Mutating an antibody Fv against a Micromonospora glyoxalase

The target was a glyoxalase from Micromonospora: MQSVYPVLRYPDVRAAVDFLCSAFGLTVREVHELPDGTVVHVELAFAGDLVMLGPGPAPRSRPADDDYGVYLAIEDVDAHHERARAAGAEIVRAPFDTDYGSRDYVARDLIGLVWSFGTYRP

The starting Fv was: VH: QVELVQSGAEVKKPGESLKISCKGSGYDFTKHFIGWVRQAPGKGLEWMGIIFFYDSFTRYSPSFQGQVTISADKSISTAYLQWSSLKASDTAMYYCAREKGADSEEEKEYWGQGTLVTVSS VL: DIALTQPASVSGSPGQSITISCTGTSSDVGKLEYVSWYQQHPGKAPKLMIYEVSKRPSGVSNRFSGSKSGNTASLTISGLQAEDEADYYCSSLIKYTGLWVFGGGTKLTVL

Structure prediction before any mutation:
Amino acid sequence: MQSVYPVLRYPDVRAAVDFLCSAFGLTVREVHELPDGTVVHVELAFAGDLVMLGPGPAPRSRPADDDYGVYLAIEDVDAHHERARAAGAEIVRAPFDTDYGSRDYVARDLIGLVWSFGTYRP
Amino acid sequence: QVELVQSGAEVKKPGESLKISCKGSGYDFTKHFIGWVRQAPGKGLEWMGIIFFYDSFTRYSPSFQGQVTISADKSISTAYLQWSSLKASDTAMYYCAREKGADSEEEKEYWGQGTLVTVSS
Amino acid sequence: DIALTQPASVSGSPGQSITISCTGTSSDVGKLEYVSWYQQHPGKAPKLMIYEVSKRPSGVSNRFSGSKSGNTASLTISGLQAEDEADYYCSSLIKYTGLWVFGGGTKLTVL
């Protein structure tokens, strides 16, 4: 049961949904639209956990590579990375082994927000 | 050595179905994409879409979305391109290709030999 | 929509240098990723000549070079030879879309 939900805001929520699903393997759980077709809320699932999306401005400046971000625990980092690269994600750091036994990579989404992927599970 | 071998030339009539194949060998295909490229007679190259063997993720060019089906059988390292009802305008050479990955040490991209599909009444 | 525009044809004499341009649409300036160039002789599969804008695969002559400025990529062939007569295509991955696009192709004639 999840009690903490990331809430991410994008100027173009439909483009964000397409990118996050194709590049990072999230899937659509829920989409809420106004009668005119404006998307106001989306829930994306990954391994039973949800990320919430809504409309909002992009950051005024590009976040630092080590800034606040979302971490996804995954089994095959190299395959996940290859999918993200082919979907046009910006790769900040290609797959590498950490000194604490995790294999990680780091990418940015379509508005420059940082996402980390690794084999470590808290 | 890496090799992509496509199924043989096809002569079909409009309305018939068709599935052509692209079999890879010589490396671990599960972490690579296979792309499909169309070339109508006397025309340029057109990207149709890709499939990732690992999870069967597919991405289609908007021009081909809903027109063809791209699939794979990773147990035999084979990608497929399939039509449910061929049209004369589907007459073309079809290539499969494995594109160079960003973290691959290989410098080469690999292309199949092509499959000529002729659709005539 | 993202399109890559190439001239329909170019020509040159043996020994000359020629350049083929590949220009993305203005709305997507700076989104061209992994620009590649392909050579295709009649009846043959395309051959990769340049990848990642300016890199050459092993076995490709250093007479072929690639560059990019703004939303325009260029292929330059120096010391033109008869066997360079072929069709040339650019391609690119469009950032964040997962879509690959080919240019319309350029027929190179060696006079």

All structures were computed, and whether a mutation helped, hurt or left binding unchanged was likewise predicted rather than measured.

The first trial made L:Y34V in CDR-L1 (H: and L: mark the binder's heavy and light chains, target residues have no prefix, and each chain is numbered sequentially). The tyrosine only grazed R85. Predicted binding was about the same, so the starting Fv remained the template, the best design so far. The valine had no steady partner, while H:A102 gained a backbone hydrogen bond to E82 and H:F33 lost its packing there. The tyrosine ring apparently contributed little in this setting.

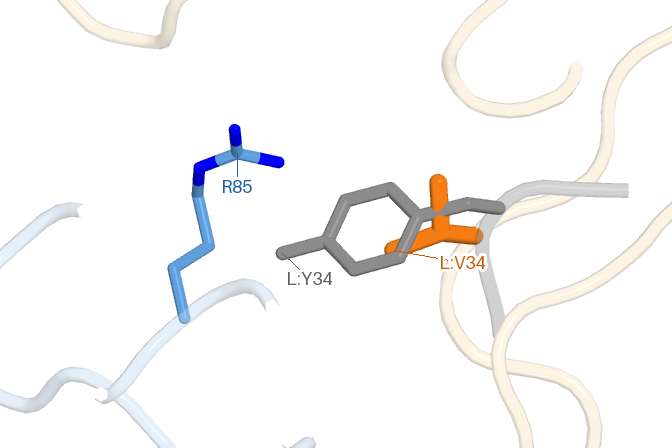
L:Y34V beside R85, with the old side chain in gray, the new one in orange and the target in blue. Dashes in these pictures mark polar contacts in a single prediction; the text counts only contacts that most of the models share.

Trial 2 made H:F33K in CDR-H1, replacing a ring that lay against the helical residues E82, R83 and A86. The mutation was predicted to weaken binding greatly. The lysine still touched A86 and formed a salt bridge with E82, but it lost R83 and brought its positive charge close to R85. The ion pair probably could not repay the lost aromatic packing and the added repulsion.

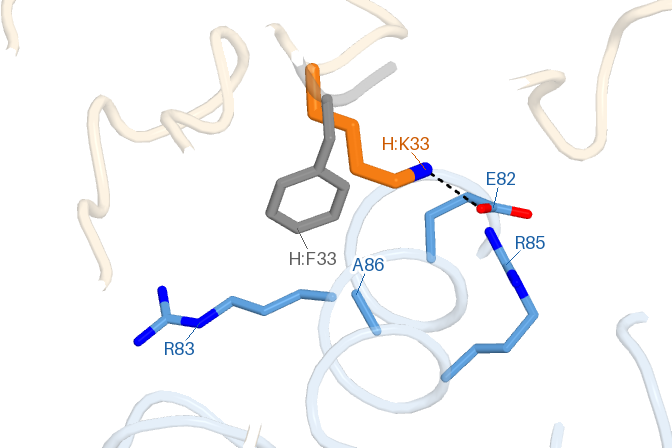
H:F33K with E82, R83, R85 and A86.

Trial 3 made L:G98R in CDR-L3, where the glycine shared a backbone hydrogen bond with A87. The variant underperformed badly in silico and could not be placed reliably on the target. A long, charged side chain may have been ill suited to the largely nonpolar surface around A87.

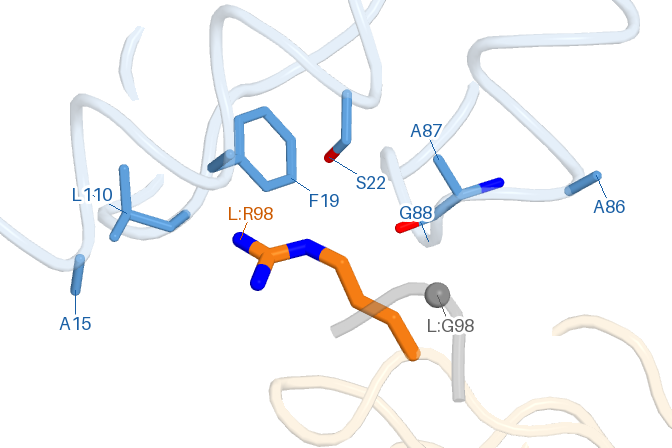
L:G98R near F19, S22, A86 and A87.

In trial 4, L:T97F replaced the neighboring threonine, which brushed A87. This variant was predicted to bind far worse. No dependable model of the complex emerged, and so slight an original contact did not explain the loss, although a bulky ring might have disturbed the loop.

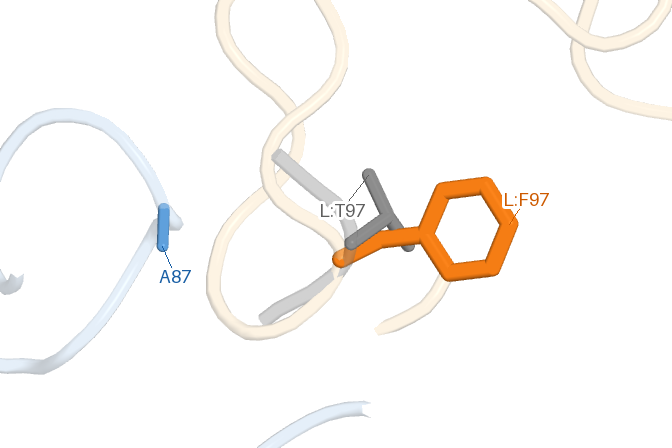
L:T97F beside A87.

Trial 5 combined H:F57Y/H:K100D/H:G101K. In CDR-H2, H:F57 rested on S22 and R83; in CDR-H3, H:K100 lightly touched R85, and H:G101 skimmed E82 and R85. Predicted binding was essentially unchanged, and the template was kept. The tyrosine preserved the ring's contacts, the aspartate had no lasting partner, and the new lysine packed against R85 despite their like charges. The mutations may each have been mild, or their effects may have cancelled.

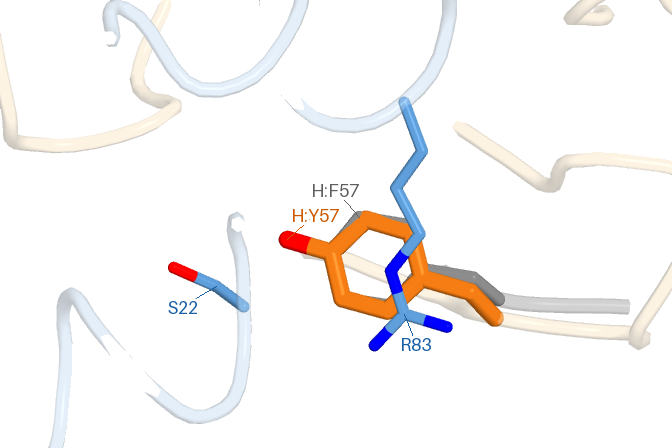
H:F57Y with S22 and R83.

Trial 6 made L:Y96Q in CDR-L3. The tyrosine nestled against F19, A89, D109 and L110, and its backbone was hydrogen-bonded to that of G88. The change was predicted to impair binding severely, leaving the binding mode uncertain. Glutamine can make the same backbone bond, so the likelier cause was the loss of a broad ring against the hydrophobic F19 and L110.

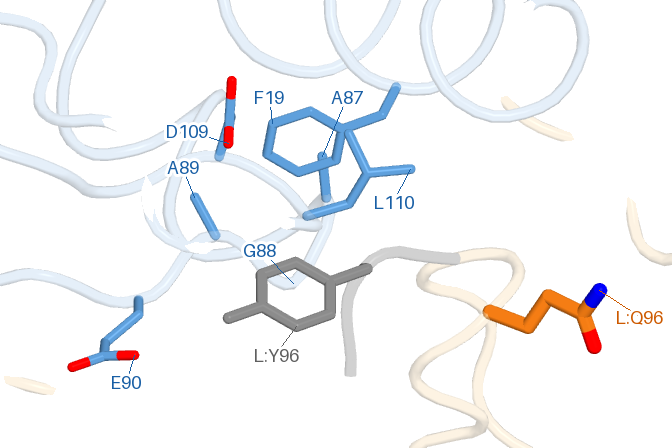
L:Y96Q laid onto the template's pose, with F19, G88, A89, D109 and L110.

Trial 7 made L:L93P, changing a CDR-L3 leucine that sat against G88. The variant was predicted to bind much worse, and its position on the target was unresolved. Proline shortens the nonpolar side chain and restricts the backbone, either of which could have unsettled the loop.

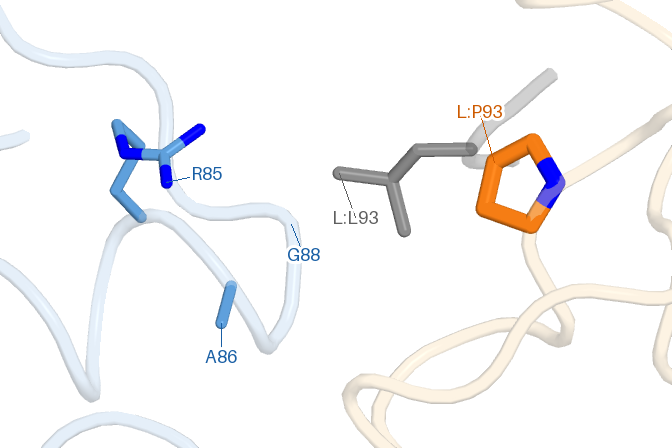
L:L93P with R85, A86 and G88.

Trial 8 tested L:L93H at the same contact with G88. It too underperformed by a wide margin in silico, with no trustworthy placement. Histidine lacks proline's backbone restriction, so the two trials together suggested that leucine's shape and nonpolar character mattered.

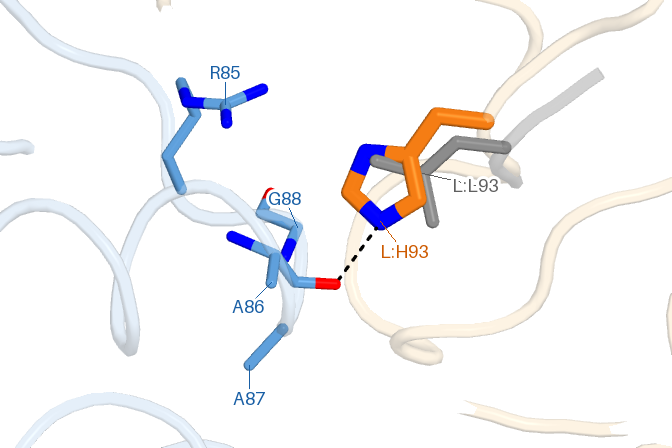
L:L93H with R85, A86, A87 and G88.

Trial 9 combined H:F52Y/H:K100L/L:L99R. H:F52, in CDR-H2, lay across A79, E82 and R83, H:K100 grazed R85, and L:L99, in CDR-L3, had no steady contact. The combination was predicted to improve binding and became the template. H:Y52 kept the ring's packing and added a hydrogen bond to the backbone of A79, H:L100 made a backbone hydrogen bond to R85, and L:R99 just reached D18. Elsewhere, H:A102 exchanged packing on R85 for a backbone hydrogen bond to E82, L:Y96 moved its backbone bond from G88 to A87 while settling against G88, and L:K95 lost its salt bridge with E90. Adding hydrogen bonds while keeping the ring in place plausibly helped, but no single mutation could be credited.

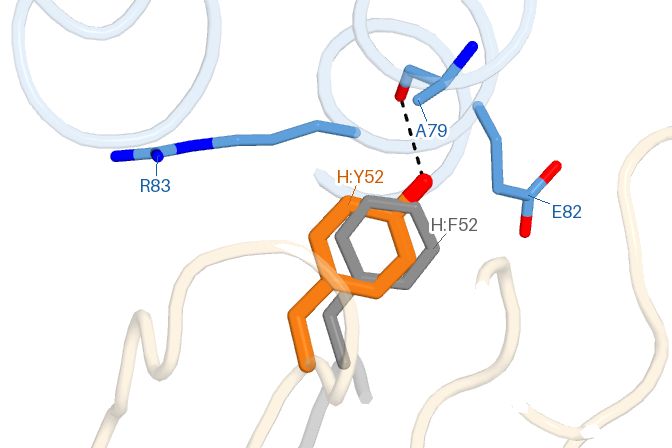
H:F52Y with A79, E82 and R83.

Trial 10 made L:L93E/L:T97K/L:G98W. In the new template all three sites made only glancing contacts: L:L93 with A86, A87 and G88, L:T97 with D18 and A87, and L:G98 with A86 and A87. The set was predicted to weaken binding sharply, and no reliable complex was obtained. Losing L:L93 had already proved costly, although the lysine or the very large tryptophan could also have contributed.

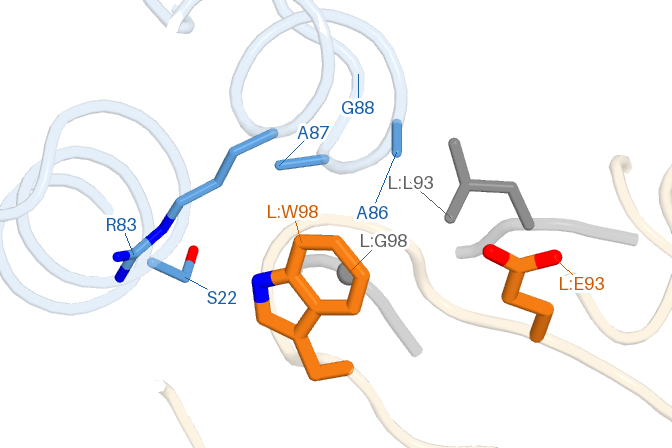
L:G98W and L:L93E with S22, R83, A86, A87 and G88.

Trial 11 made H:Y52F/H:F53P/L:K95R. H:Y52 covered A79, E82 and R83 and bonded to the A79 backbone, H:F53 had no consistent partner, and L:K95 leaned on G88. The variant was predicted to bind far worse and had no well-defined orientation. Phenylalanine at H:52 had supported an interface in the starting Fv, so the missing hydroxyl seemed an incomplete explanation; the proline may have distorted CDR-H2.

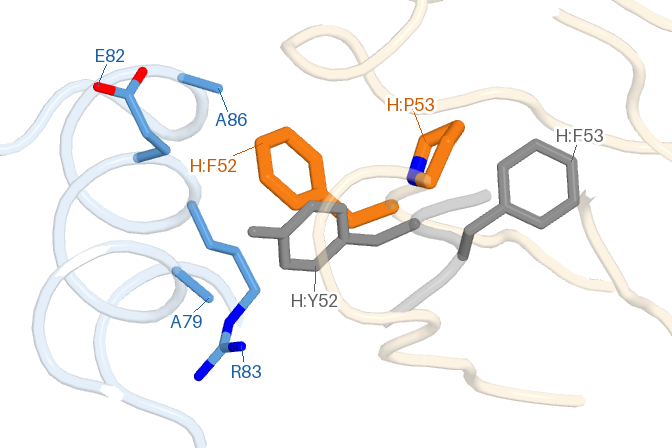
H:Y52F and H:F53P with A79, E82, R83 and A86.

Trial 12 combined H:Y52N/H:G101K/L:Y96F. H:Y52 held the contacts just described, H:G101 skimmed E82 and R85, and L:Y96 packed against F19, G88 and L110 with a backbone bond to A87. The variant underperformed heavily in silico, and its contacts could not be assigned. Since H:G101K had been tolerated within trial 5, suspicion fell on losing the ring at H:52 or the hydroxyl at L:96.

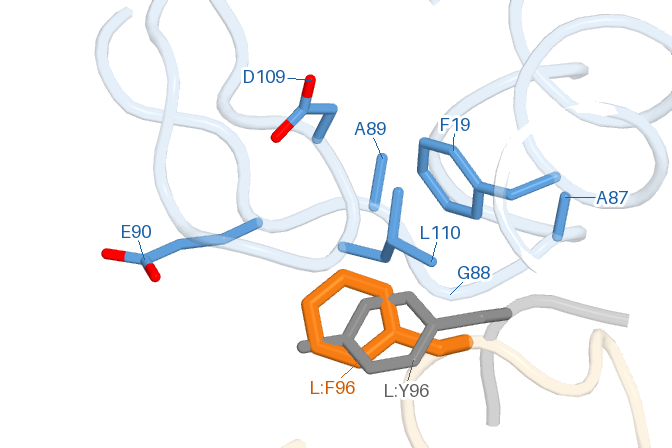
L:Y96F with F19, A87, G88 and L110.

Trial 13 made H:F57Y/L:Y34D/L:T97G. H:F57 rested on S22 and R83, while L:Y34 brushed G88 and L:T97 lightly met D18 and A87. Together the mutations were predicted to impair binding greatly, and no convincing arrangement was found. H:F57Y had kept its contacts in trial 5, making the new charge at L:34 or a loop loosened by glycine the likelier cause.

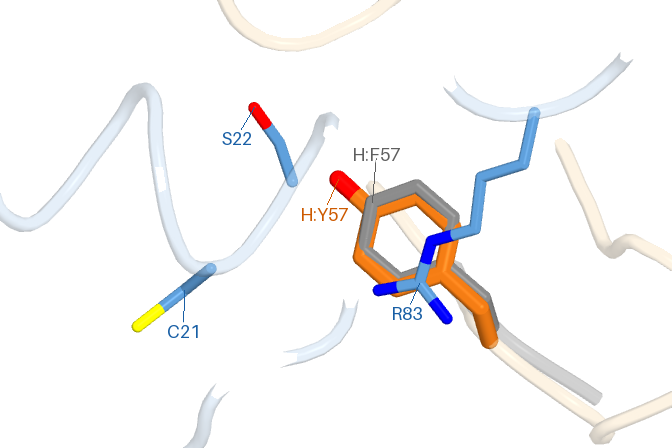
H:F57Y with C21, S22 and R83.

Trial 14 made H:F33R/L:K95D/L:Y96P. H:F33 lay against E82, R83 and A86, L:K95 against G88, and L:Y96 against F19, G88 and L110. The variant was predicted to bind much worse, with no credible bound structure. It lacked two rings whose separate replacement had already been damaging, and proline may also have disrupted the backbone bond from L:96 to A87.

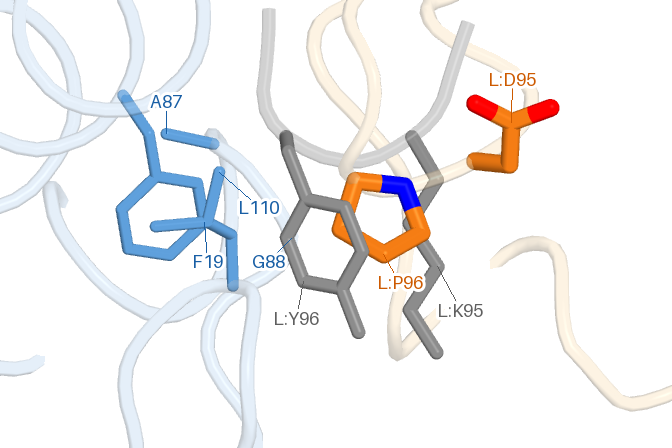
L:Y96P and L:K95D with F19, A87, G88 and L110.

Trial 15 made L:G98L, at the glycine that only skimmed A86 and A87. The mutation was predicted to strengthen binding and was carried forward. The leucine packed against S22, A86 and A87, while L:L93 gained packing on A87 and L:T97 a backbone hydrogen bond to S22. The site evidently had room for a side chain, and a moderate, nonpolar one probably matched the two alanines as the longer, charged arginine had not.

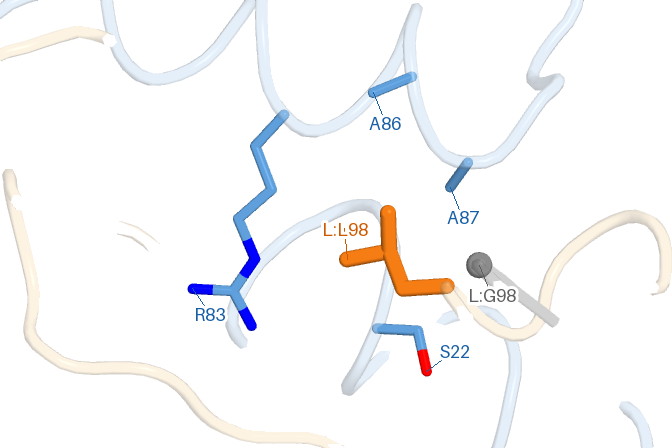
L:G98L with S22, R83, A86 and A87.

The best design overall carried H:F52Y/H:K100L/L:G98L/L:L99R. It was predicted to bind far better than the starting Fv, and its interface was modelled with confidence. Its sequence was: VH: QVELVQSGAEVKKPGESLKISCKGSGYDFTKHFIGWVRQAPGKGLEWMGIIYFYDSFTRYSPSFQGQVTISADKSISTAYLQWSSLKASDTAMYYCARELGADSEEEKEYWGQGTLVTVSS VL: DIALTQPASVSGSPGQSITISCTGTSSDVGKLEYVSWYQQHPGKAPKLMIYEVSKRPSGVSNRFSGSKSGNTASLTISGLQAEDEADYYCSSLIKYTLRWVFGGGTKLTVL

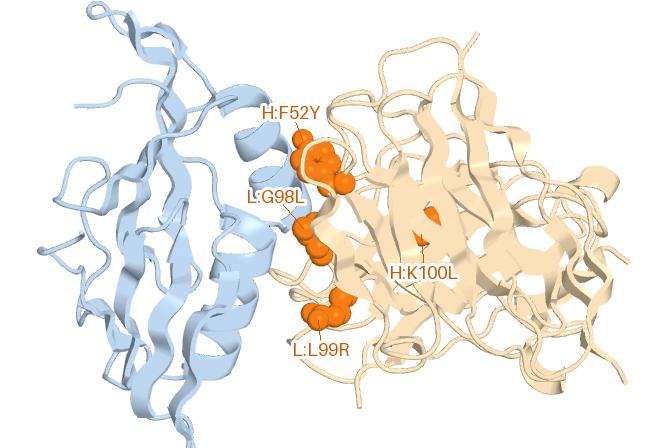
The final complex, with the target in pale blue, the binder in pale orange and the side chains that differ from the start as orange spheres.

The predictions favored aromatic heavy-chain residues along the target helix from A79 to A86: phenylalanine at H:33, phenylalanine or tyrosine at H:57, and a ring at H:52, where tyrosine could also bond to the A79 backbone. From the light chain they favored tyrosine at L:96 against F19 and L110, leucines at L:93 and L:98 around A87, and the original threonine at L:97. Complementary charges bordered this core in the final model, with H:K31 paired to D76, H:D55 to R83, and both H:R59 and L:R99 to D18, while H:Y54 lay on D76 and A79; none of these was tested alone. The changes to avoid were charged or polar replacements for the core rings and leucines, a bulky ring at L:97 and, probably, prolines within the contacting loops.